The starting design is a 94-residue minibinder that lays its first two helices against an arginine-rich face of an extracellular solute-binding protein from Aeromonas. Its structure and all those that follow are computed, and every change in binding is a prediction rather than a measurement.

Target sequence: MSRYRLSLLVFLALVALPGQGHPLRMVVHDFAPFTFADEAGRAQGALVELVKEACRRRAEGCEILYRPSRRARLMLERGWVDAMFPLGVTPERLVKLNFSAPIASTRYGFYCASDSPLQTLSADTLSGMKVGTFGPSFTQYLLEQVNQEVMARTGVGMTLDVQPNADAKGLAKLVYRRYPLYFSNIHSADYHLRQNKLSGVRQLGGVNLKVEYRIGFAKGRVSPDEVSRFNGLLHQLEKEGVASRIRARWQLSEPDLGAPLTSLGALDLLRDDHS

Starting design: SDKAIDRFLNALVDLVKKYEGNPDAEPIFQLIFKLFDAVYNTTDLEKKEKIVADFLEEVKKNATPENQELVDEILEKYKEIMESGDEEEDEEED

Here is the predicted structure of the unmutated complex.
């Protein structure tokens, strides 16, 4: 009996162990108040609390890691983690990811200096304007979708000034007149305005994009059945009011739990609301 | 500095994307993944600097003719970022 035959038998026994699942490795990024890092670099935020409650009900548990945005996205793309949240749905993401049920609703909109004469935005008022936003990001993706509509309706698009820094610096540049408009997630923008005590900016009406945030699971790492089981845990949290209490504590909006994955691709982006 | 280390890790993201699909780069990518985890498991700058130094030694040990270009770019980025110092590293736009 050679050592190779004994080693093969030991290897096969380890592979055959039944019922051993693995913790989901999930990554979050710098996107307060939804997700961010504490002083020790640990993941925290509204959606970390919510997902942790689901993870506690999962027999195998989860590991939730904080990483800066570009590293988090790379880790998901490389399959170094199983999932990332929060994510908005895009056609490109649907190729690579299976999505959870919605975990929060959010909105995107435009900000201006408080003394701006602008009141309500339309394709006509946006045409030819310089607009700041954070990118590369889902926020930039949405602004590009709005710009396609502005181009289609007026023939002249916005000029996008993509900022590499988070919303706090981008919003401050409105006061310094770098651009007349800044496009952002309203929960993130309001959080940063409060945290930095930044005055002199206000939100505009006329464009207000509703988005359902979800968990994105890597298709090569997490089966559709496993995603379905995780959705069952999220559904339990919703029925028990646990998810709603967490979102309320963080001043977040309730999700449309029935929202289809393709809702972003069919957005009515520039509704003229004169009423 | 912590900012210089952060810029170096971001440069490594760019290099992973540049060499994606090259099977000879995969051993180096595994070292980069371990570096990302190790750096985030400590807040002590001196320990972070040692972790990065150890990473560079492991990258050199794993160099082959087939991945040498990637290894050289990693070492060059380290020299540019960590040894040149910086003053306004986080936000300047040109």
């Amino acid at each position: 009996m050679s050592r190779y035959r004994l080693s093969l038998l030991v290897f096969l026994a380890l592979v055959a162990l039944p019922g051993q699942g693995h913790p989901l490795r999930m990554v979050v990024h710098d996107f307060a108040p939804f997700t961010f890092a504490d002083e020790a670099g640990r993941a925290q935020g509204a959606l970390v609390e919510l997902v942790k409650e689901a993870c506690r009900r999962r027999a195998e548990g989860c590991e939730i890691l904080y990483r800066p945005s570009r590293r988090a996205r790379l880790m998901l793309e490389r399959g170094w983690v199983d999932a990332m949240f929060p994510l908005g749905v895009t056609p490109e993401r649907l190729v690579k990811l299976n999505f959870s049920a919605p975990i929060a609703s959010t909105r995107y909109g435009f900000y201006c200096a408080s003394d701006s004469p602008l009141q309500t935005l339309s394709a006509d008022t946006l045409s030819g304007m310089k607009v700041g936003t954070f990118g590369p990001s889902f926020t930039q993706y949405l602004l590009e979708q709005v710009n396609q509509e502005v181009m289609a309706r007026t023939g002249v698009g916005m000029t996008l000034d993509v900022q590499p820094n988070a919303d706090a610096k981008g919003l401050a540049k409105l006061v310094y007149r770098r651009y007349p408009l800044y496009f952002s997630n309203i929960h993130s923008a309001d959080y940063h305005l409060r945290q930095n005590k930044l005055s002199g900016v206000r939100q505009l009406g006329g464009v207000n994009l509703k988005v359902e945030y979800r968990i994105g699971f890597a298709k090569g790492r997490v089966s559709p059945d496993e995603v379905s089981r995780f959705n069952g845990l999220l559904h339990q949290l919703e029925k028990e009011g646990v998810a709603s209490r967490i979102r309320a504590r963080w001043q977040l909006s309730e999700p449309d739990l029935g929202a289809p994955l393709t809702s972003l691709g069919a957005l009515d982006l520039l509704r003229d609301d004169h009423s | 500095s912590d900012k210089a280390i952060d810029r170096f890790l971001n440069a490594l993201v760019d290099l992973v994307k540049k060499y994606e699909g090259n099977p000879d780069a995969e051993p180096i990518f595994q070292l980069i993944f371990k570096l990302f985890d190790a750096v985030y498991n400590t807040t002590d700058l001196e320990k972070k600097e040692k972790i990065v130094a150890d990473f560079l030694e492991e990258v050199k040990k794993n160099a082959t003719p087939e991945n040498q270009e990637l290894v050289d770019e990693i070492l060059e980025k380290y020299k540019e970022i960590m040894e040149s110092g910086d003053e306004e590293e986080d936000e300047e736009e040109d």

On the binder's first helix, D6 and D14 form salt bridges with the target's R71 and R70, while L9, V13 and V16 cover a stretch running from target R71 past L74 to R78. On the second, F29, F33, F36 and Y40 rest against target R78, W80, R71 and residues Y66 to P68. Binder E20 and E26 pair with target R78, and D37 with target R25 and R67.

The first mutant, V13Y with F33V, is predicted to destabilize the complex greatly. Binder V13 fits against the target's R71 and L74, and F33 against its W80, but the mutant has no reliable placement. Tyrosine may crowd the first site, or valine may be too short to reach the tryptophan.

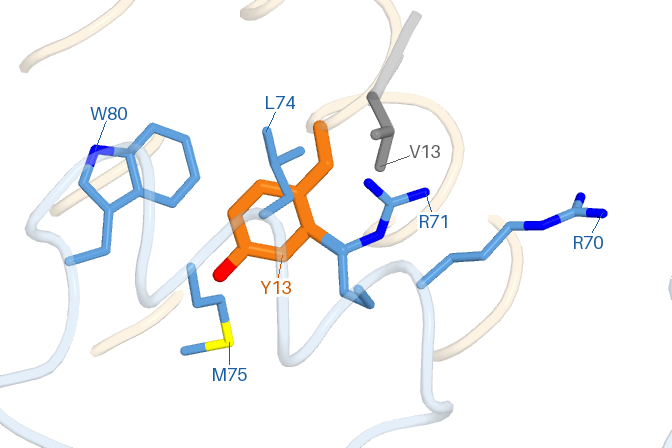
V13Y near target R71 and L74, with the old side chain in gray, the new one in orange and target residues in blue. Here and below, any dashes link polar atoms that lie close in one sampled model; the text counts only contacts that most of the models share.

Combining D37W and E93N is also predicted to be strongly destabilizing, and the binder's position becomes uncertain. Asparagine removes a charge from the binder's tail that lies close to the like-charged target D161, which ought to be harmless. Suspicion therefore falls on the tryptophan, which cannot reproduce the salt bridges from D37 to target R25 and R67.

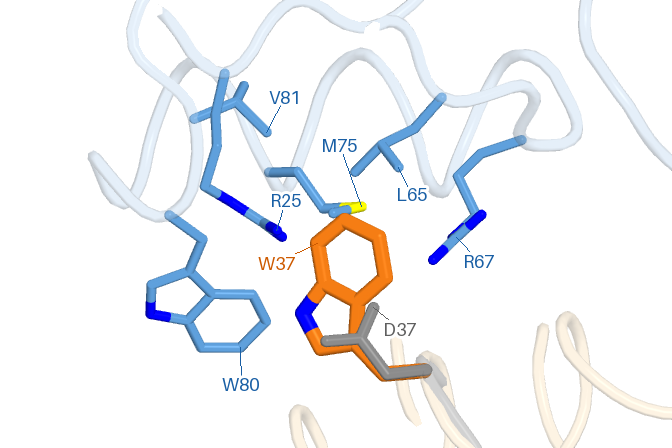
D37W beside target R25, R67 and W80.

With D14F and F29L, predicted stability drops sharply. The first swap removes the carboxylate paired with target R70, and the second replaces the flat ring lying against target R78 with a smaller, branched group. No dependable structure emerges, and either loss could be responsible.

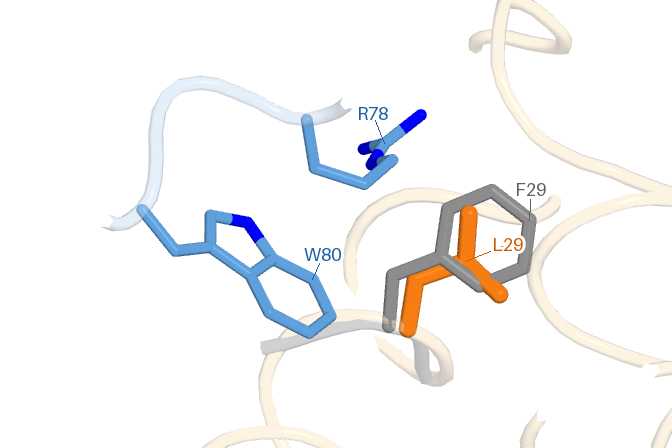
F29L with target R78 and W80.

E26K together with E93M is predicted to destabilize the complex severely, leaving its geometry unresolved. Methionine neutralizes the tail position near target D161, while lysine puts a positive charge where E26 pairs with target R78. Turning that attraction into repulsion is the likelier cause, although this pair cannot establish it.

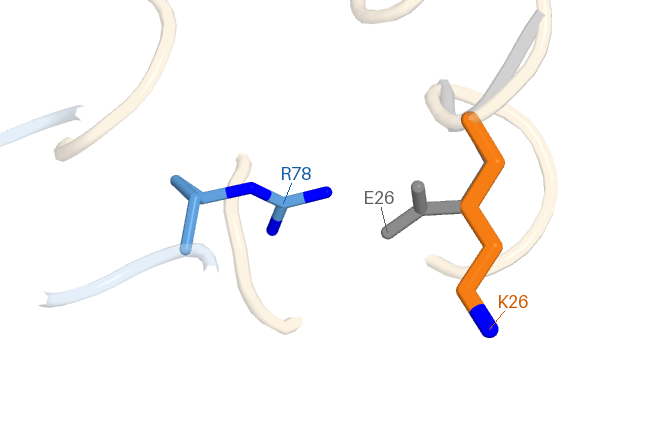
E26K and the target's R78.

The swaps D24A and E92Y are predicted to stabilize the complex. Neither position, one in the binder's second helix and one in its tail, touches the target steadily before or after. Binder V13 gains contact with target R70, but the contacts offer little explanation. Alanine may favor the helix, though neither swap can be credited separately. Both are carried forward in the best design so far.

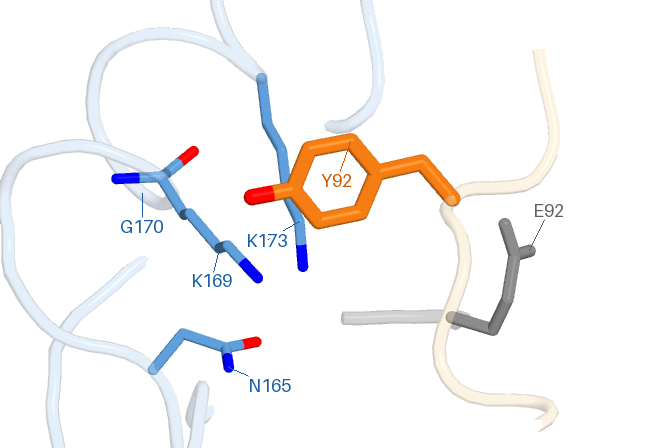
E92Y shown with target N165, K169 and K173.

On this new background, D6Y alone is predicted to cause a large loss of stability. The aspartate in the first helix forms a salt bridge with target R71, and with tyrosine there the binder finds no convincing position. An aromatic ring can stack on arginine, but here it apparently cannot stand in for a small, negatively charged partner.

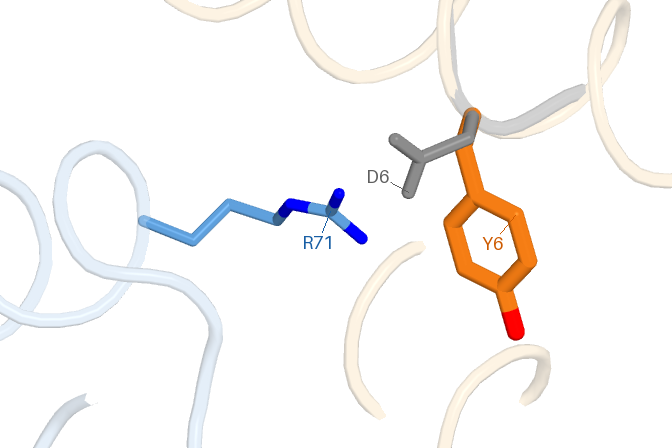
D6Y next to target R71.

A strongly destabilized complex is predicted for E26Q with F36V. Glutamine keeps roughly the shape of E26 but lacks its charge for target R78. Valine has much less reach than F36, which in the best design so far spans target R71, L74 and W80. The mutant cannot be placed with confidence, and the blame cannot be divided.

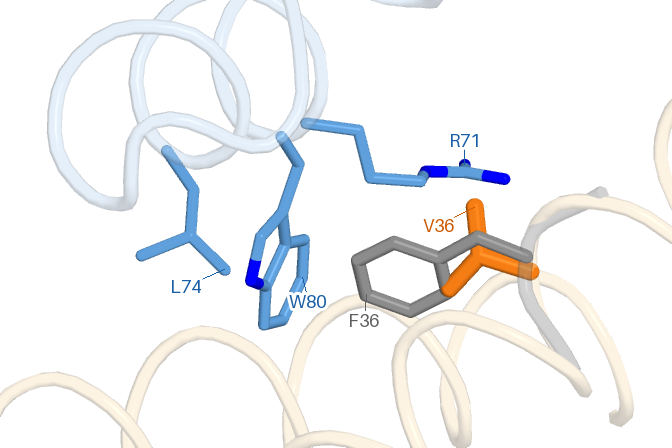
F36V among target R71, L74 and W80.

V16N and F36E together are predicted to destabilize the complex markedly, with no trustworthy arrangement of the partners. Binder V16 lies against target L74 and R78, and F36 also covers that leucine. Polar groups are costly to bury against hydrocarbon, which may outweigh any attraction between the new glutamate and nearby arginines.

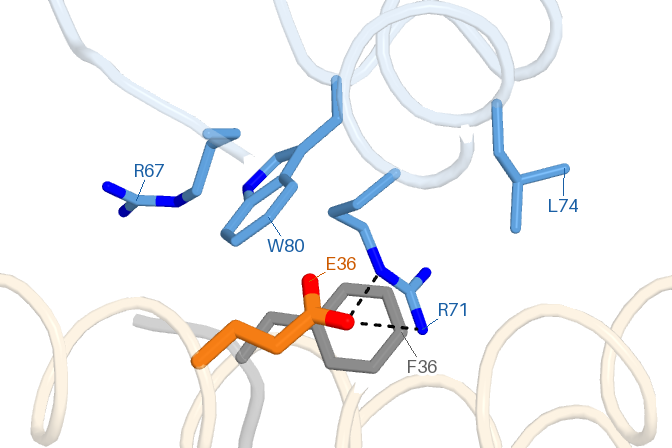
F36E with target R67, R71, L74 and W80.

The single swap D37S is predicted to destabilize the complex heavily. In the best design so far, D37 forms a salt bridge with target R67, whereas the serine mutant has no well-defined binding mode. Serine can hydrogen bond but is shorter and neutral. Taken with the tryptophan mutant, this suggests that the carboxylate is what matters.

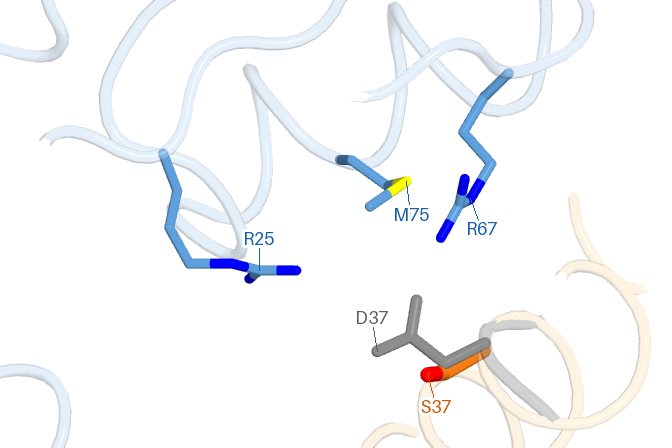
D37S near target R25, R67 and M75.

Tested by itself, E26K brings a steep fall in predicted stability, and the binder's placement is again unreliable. The salt bridge to target R78 gives way to a pairing of like charges. Reversing this charge is thus damaging without any help from the tail swap that accompanied it earlier.

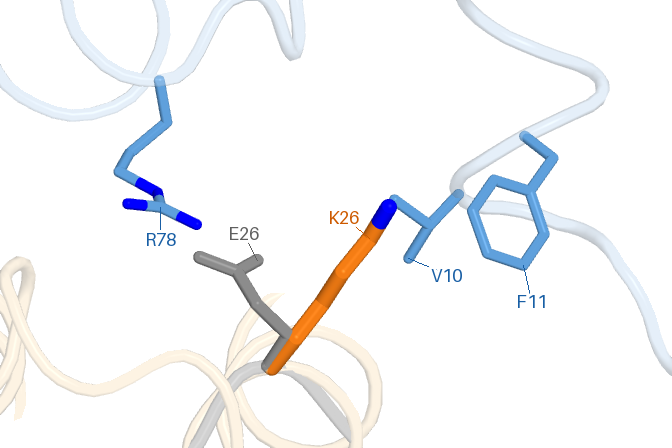
E26K with target V10, F11 and R78.

For E26Y with D94S, the prediction is a far less stable complex, with no clear way of docking. Binder D94 ends the chain and has no lasting contact with the target. The more plausible cause is the tyrosine, which offers target R78 a ring and a hydroxyl in place of a negative charge.

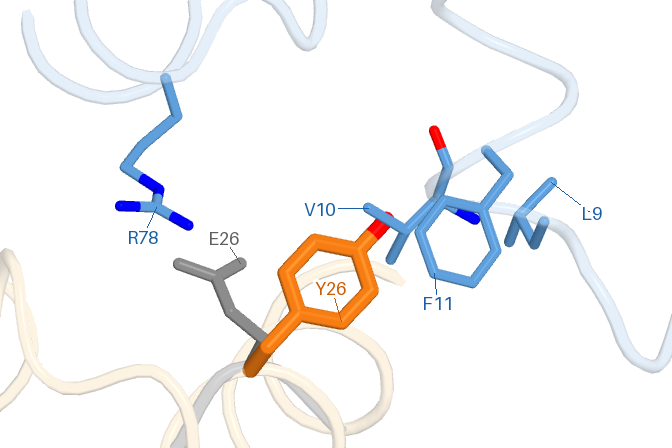
E26Y with target L9, V10, F11 and R78.

F33Y with F36M is predicted to destabilize the complex, though less drastically. Binder Y33 keeps the contact with target W80 and adds a hydrogen bond to target R25. M36 still lies against target R71 and L74 but no longer reaches W80. The flexible methionine may fill this space less well than a ring, or the new hydroxyl may cost more to strip of water than its bond returns.

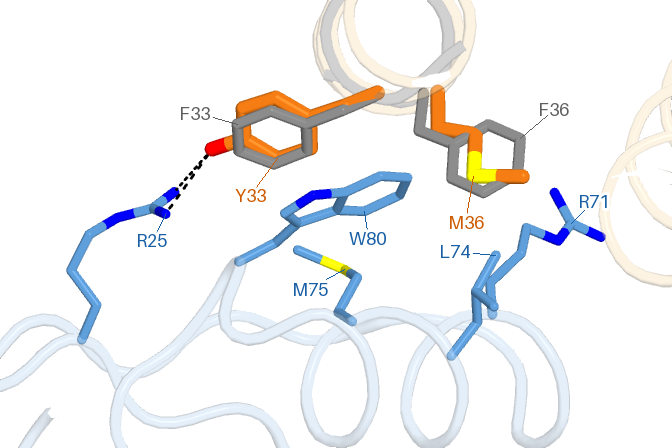
F33Y and F36M with target R25, R71, L74 and W80.

Pairing V13W with F29V is predicted to be deeply destabilizing, and no credible placement remains. Binder V13 nestles among target R70, R71 and L74, where tryptophan, like tyrosine before it, may be too bulky. Valine meanwhile removes the ring of F29 from target R78. Either position could account for the result.

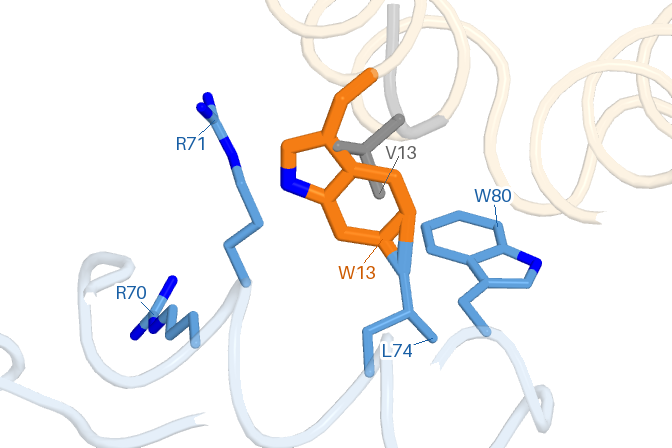
V13W among target R70, R71, L74 and W80.

E26I on its own is predicted to destabilize the complex substantially, leaving the binder's position in doubt. Isoleucine cannot form the salt bridge with target R78, but it brings no repelling charge either. Since lysine, glutamine and tyrosine also appear here only in much poorer mutants, the common factor seems to be loss of the negative charge.

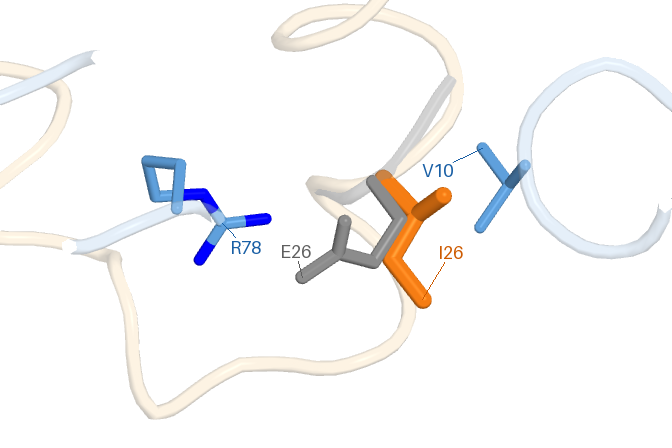
E26I with target V10 and R78.

The swap Y40D is predicted to stabilize the complex. The tyrosine, on the second helix, lies against target G41, Y66 and R67 and hydrogen bonds to the backbone of G41. Aspartate keeps only the R67 contact from that set and adds a salt bridge to target R71. The binder shifts, so that its K17 meets target L74 and its F33 meets L74 and M75, while its F36 leaves L74 and W80. A carboxylate between arginines seems worth more than the ring's broader footprint. D40 joins the best design so far.

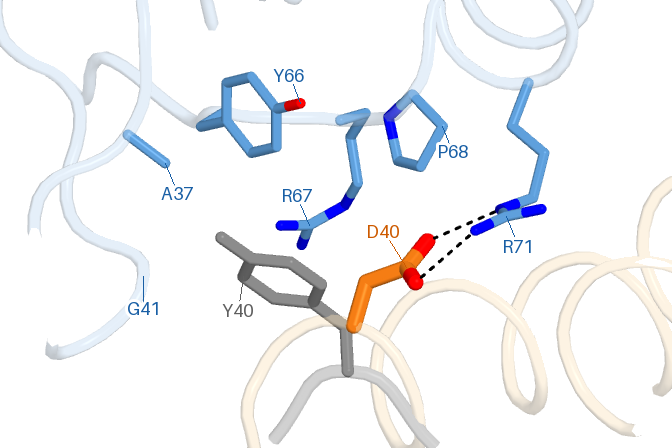
Y40D with target G41, Y66, R67 and R71.

Q30K with D40N is predicted to destabilize the complex considerably, and the binder adopts a different orientation. Binder Q30 touches target W80, whereas K30 has no steady partner. N40 gives up target R67 and R71, instead lying against target K130 and hydrogen bonding to R178. Asparagine is nearly the shape of aspartate, so the lost charge is a plausible cause, but the added lysine may contribute.

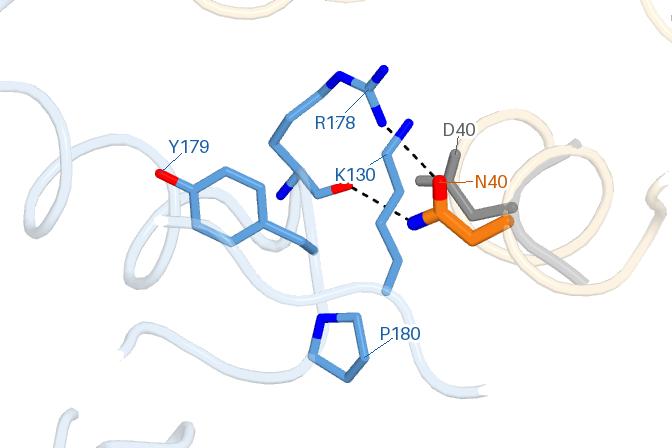
D40N with target K130, R178, Y179 and P180.

F33K with Y92E, which restores the original tail residue, is predicted to stabilize the complex. Binder F33 touches target L74, M75, R78 and W80, and lysine retains only W80. Position 92 has no steady contact in either form. As the binder shifts, its F36 regains target W80, while its K34 and D37 lose their contacts with that residue. Lysine can lay its hydrocarbon stem on a tryptophan and may leave more room for F36, but the contacts do not settle why the pair helps. Both swaps are kept.

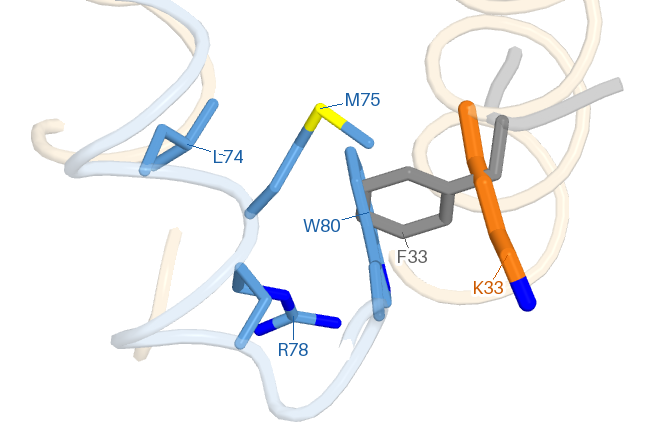
F33K with target L74, M75, R78 and W80.

This last mutant is the best overall. It differs from the start by D24A, F33K and Y40D, and it is predicted to form a far more stable complex, with a confidently modelled interface.

Final design: SDKAIDRFLNALVDLVKKYEGNPAAEPIFQLIKKLFDAVDNTTDLEKKEKIVADFLEEVKKNATPENQELVDEILEKYKEIMESGDEEEDEEED

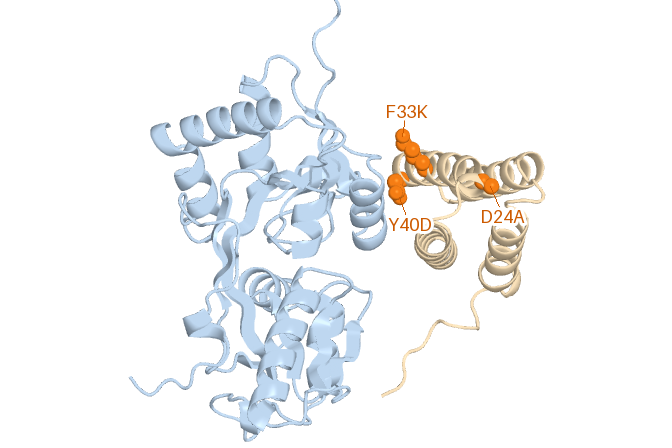
The final complex, with the target in pale blue, the binder in pale orange and the side chains that differ from the start as orange spheres.

For this target, the predictions favor carboxylates placed to meet its arginines: binder D6 at R71, E26 at R78, D37 at R25 and R67, and D40 at R67 and R71. Single swaps support all four positions. Binder D14 pairs with target R70 in the same way, though it is never changed alone.

Between these charges, the predictions favor compact hydrophobic side chains at binder positions 13 and 16 against target L74, and phenylalanines at 29 against R78 and at 36 against R71, L74 and W80. That evidence is less direct because it comes from paired swaps. Position 33 need not be aromatic, since lysine is accommodated beside target W80. The changes to avoid are neutralizing or reversing the charges that face the arginines and, more tentatively, adding bulk at 13, shrinking 29 or 36, or making 16 or 36 polar.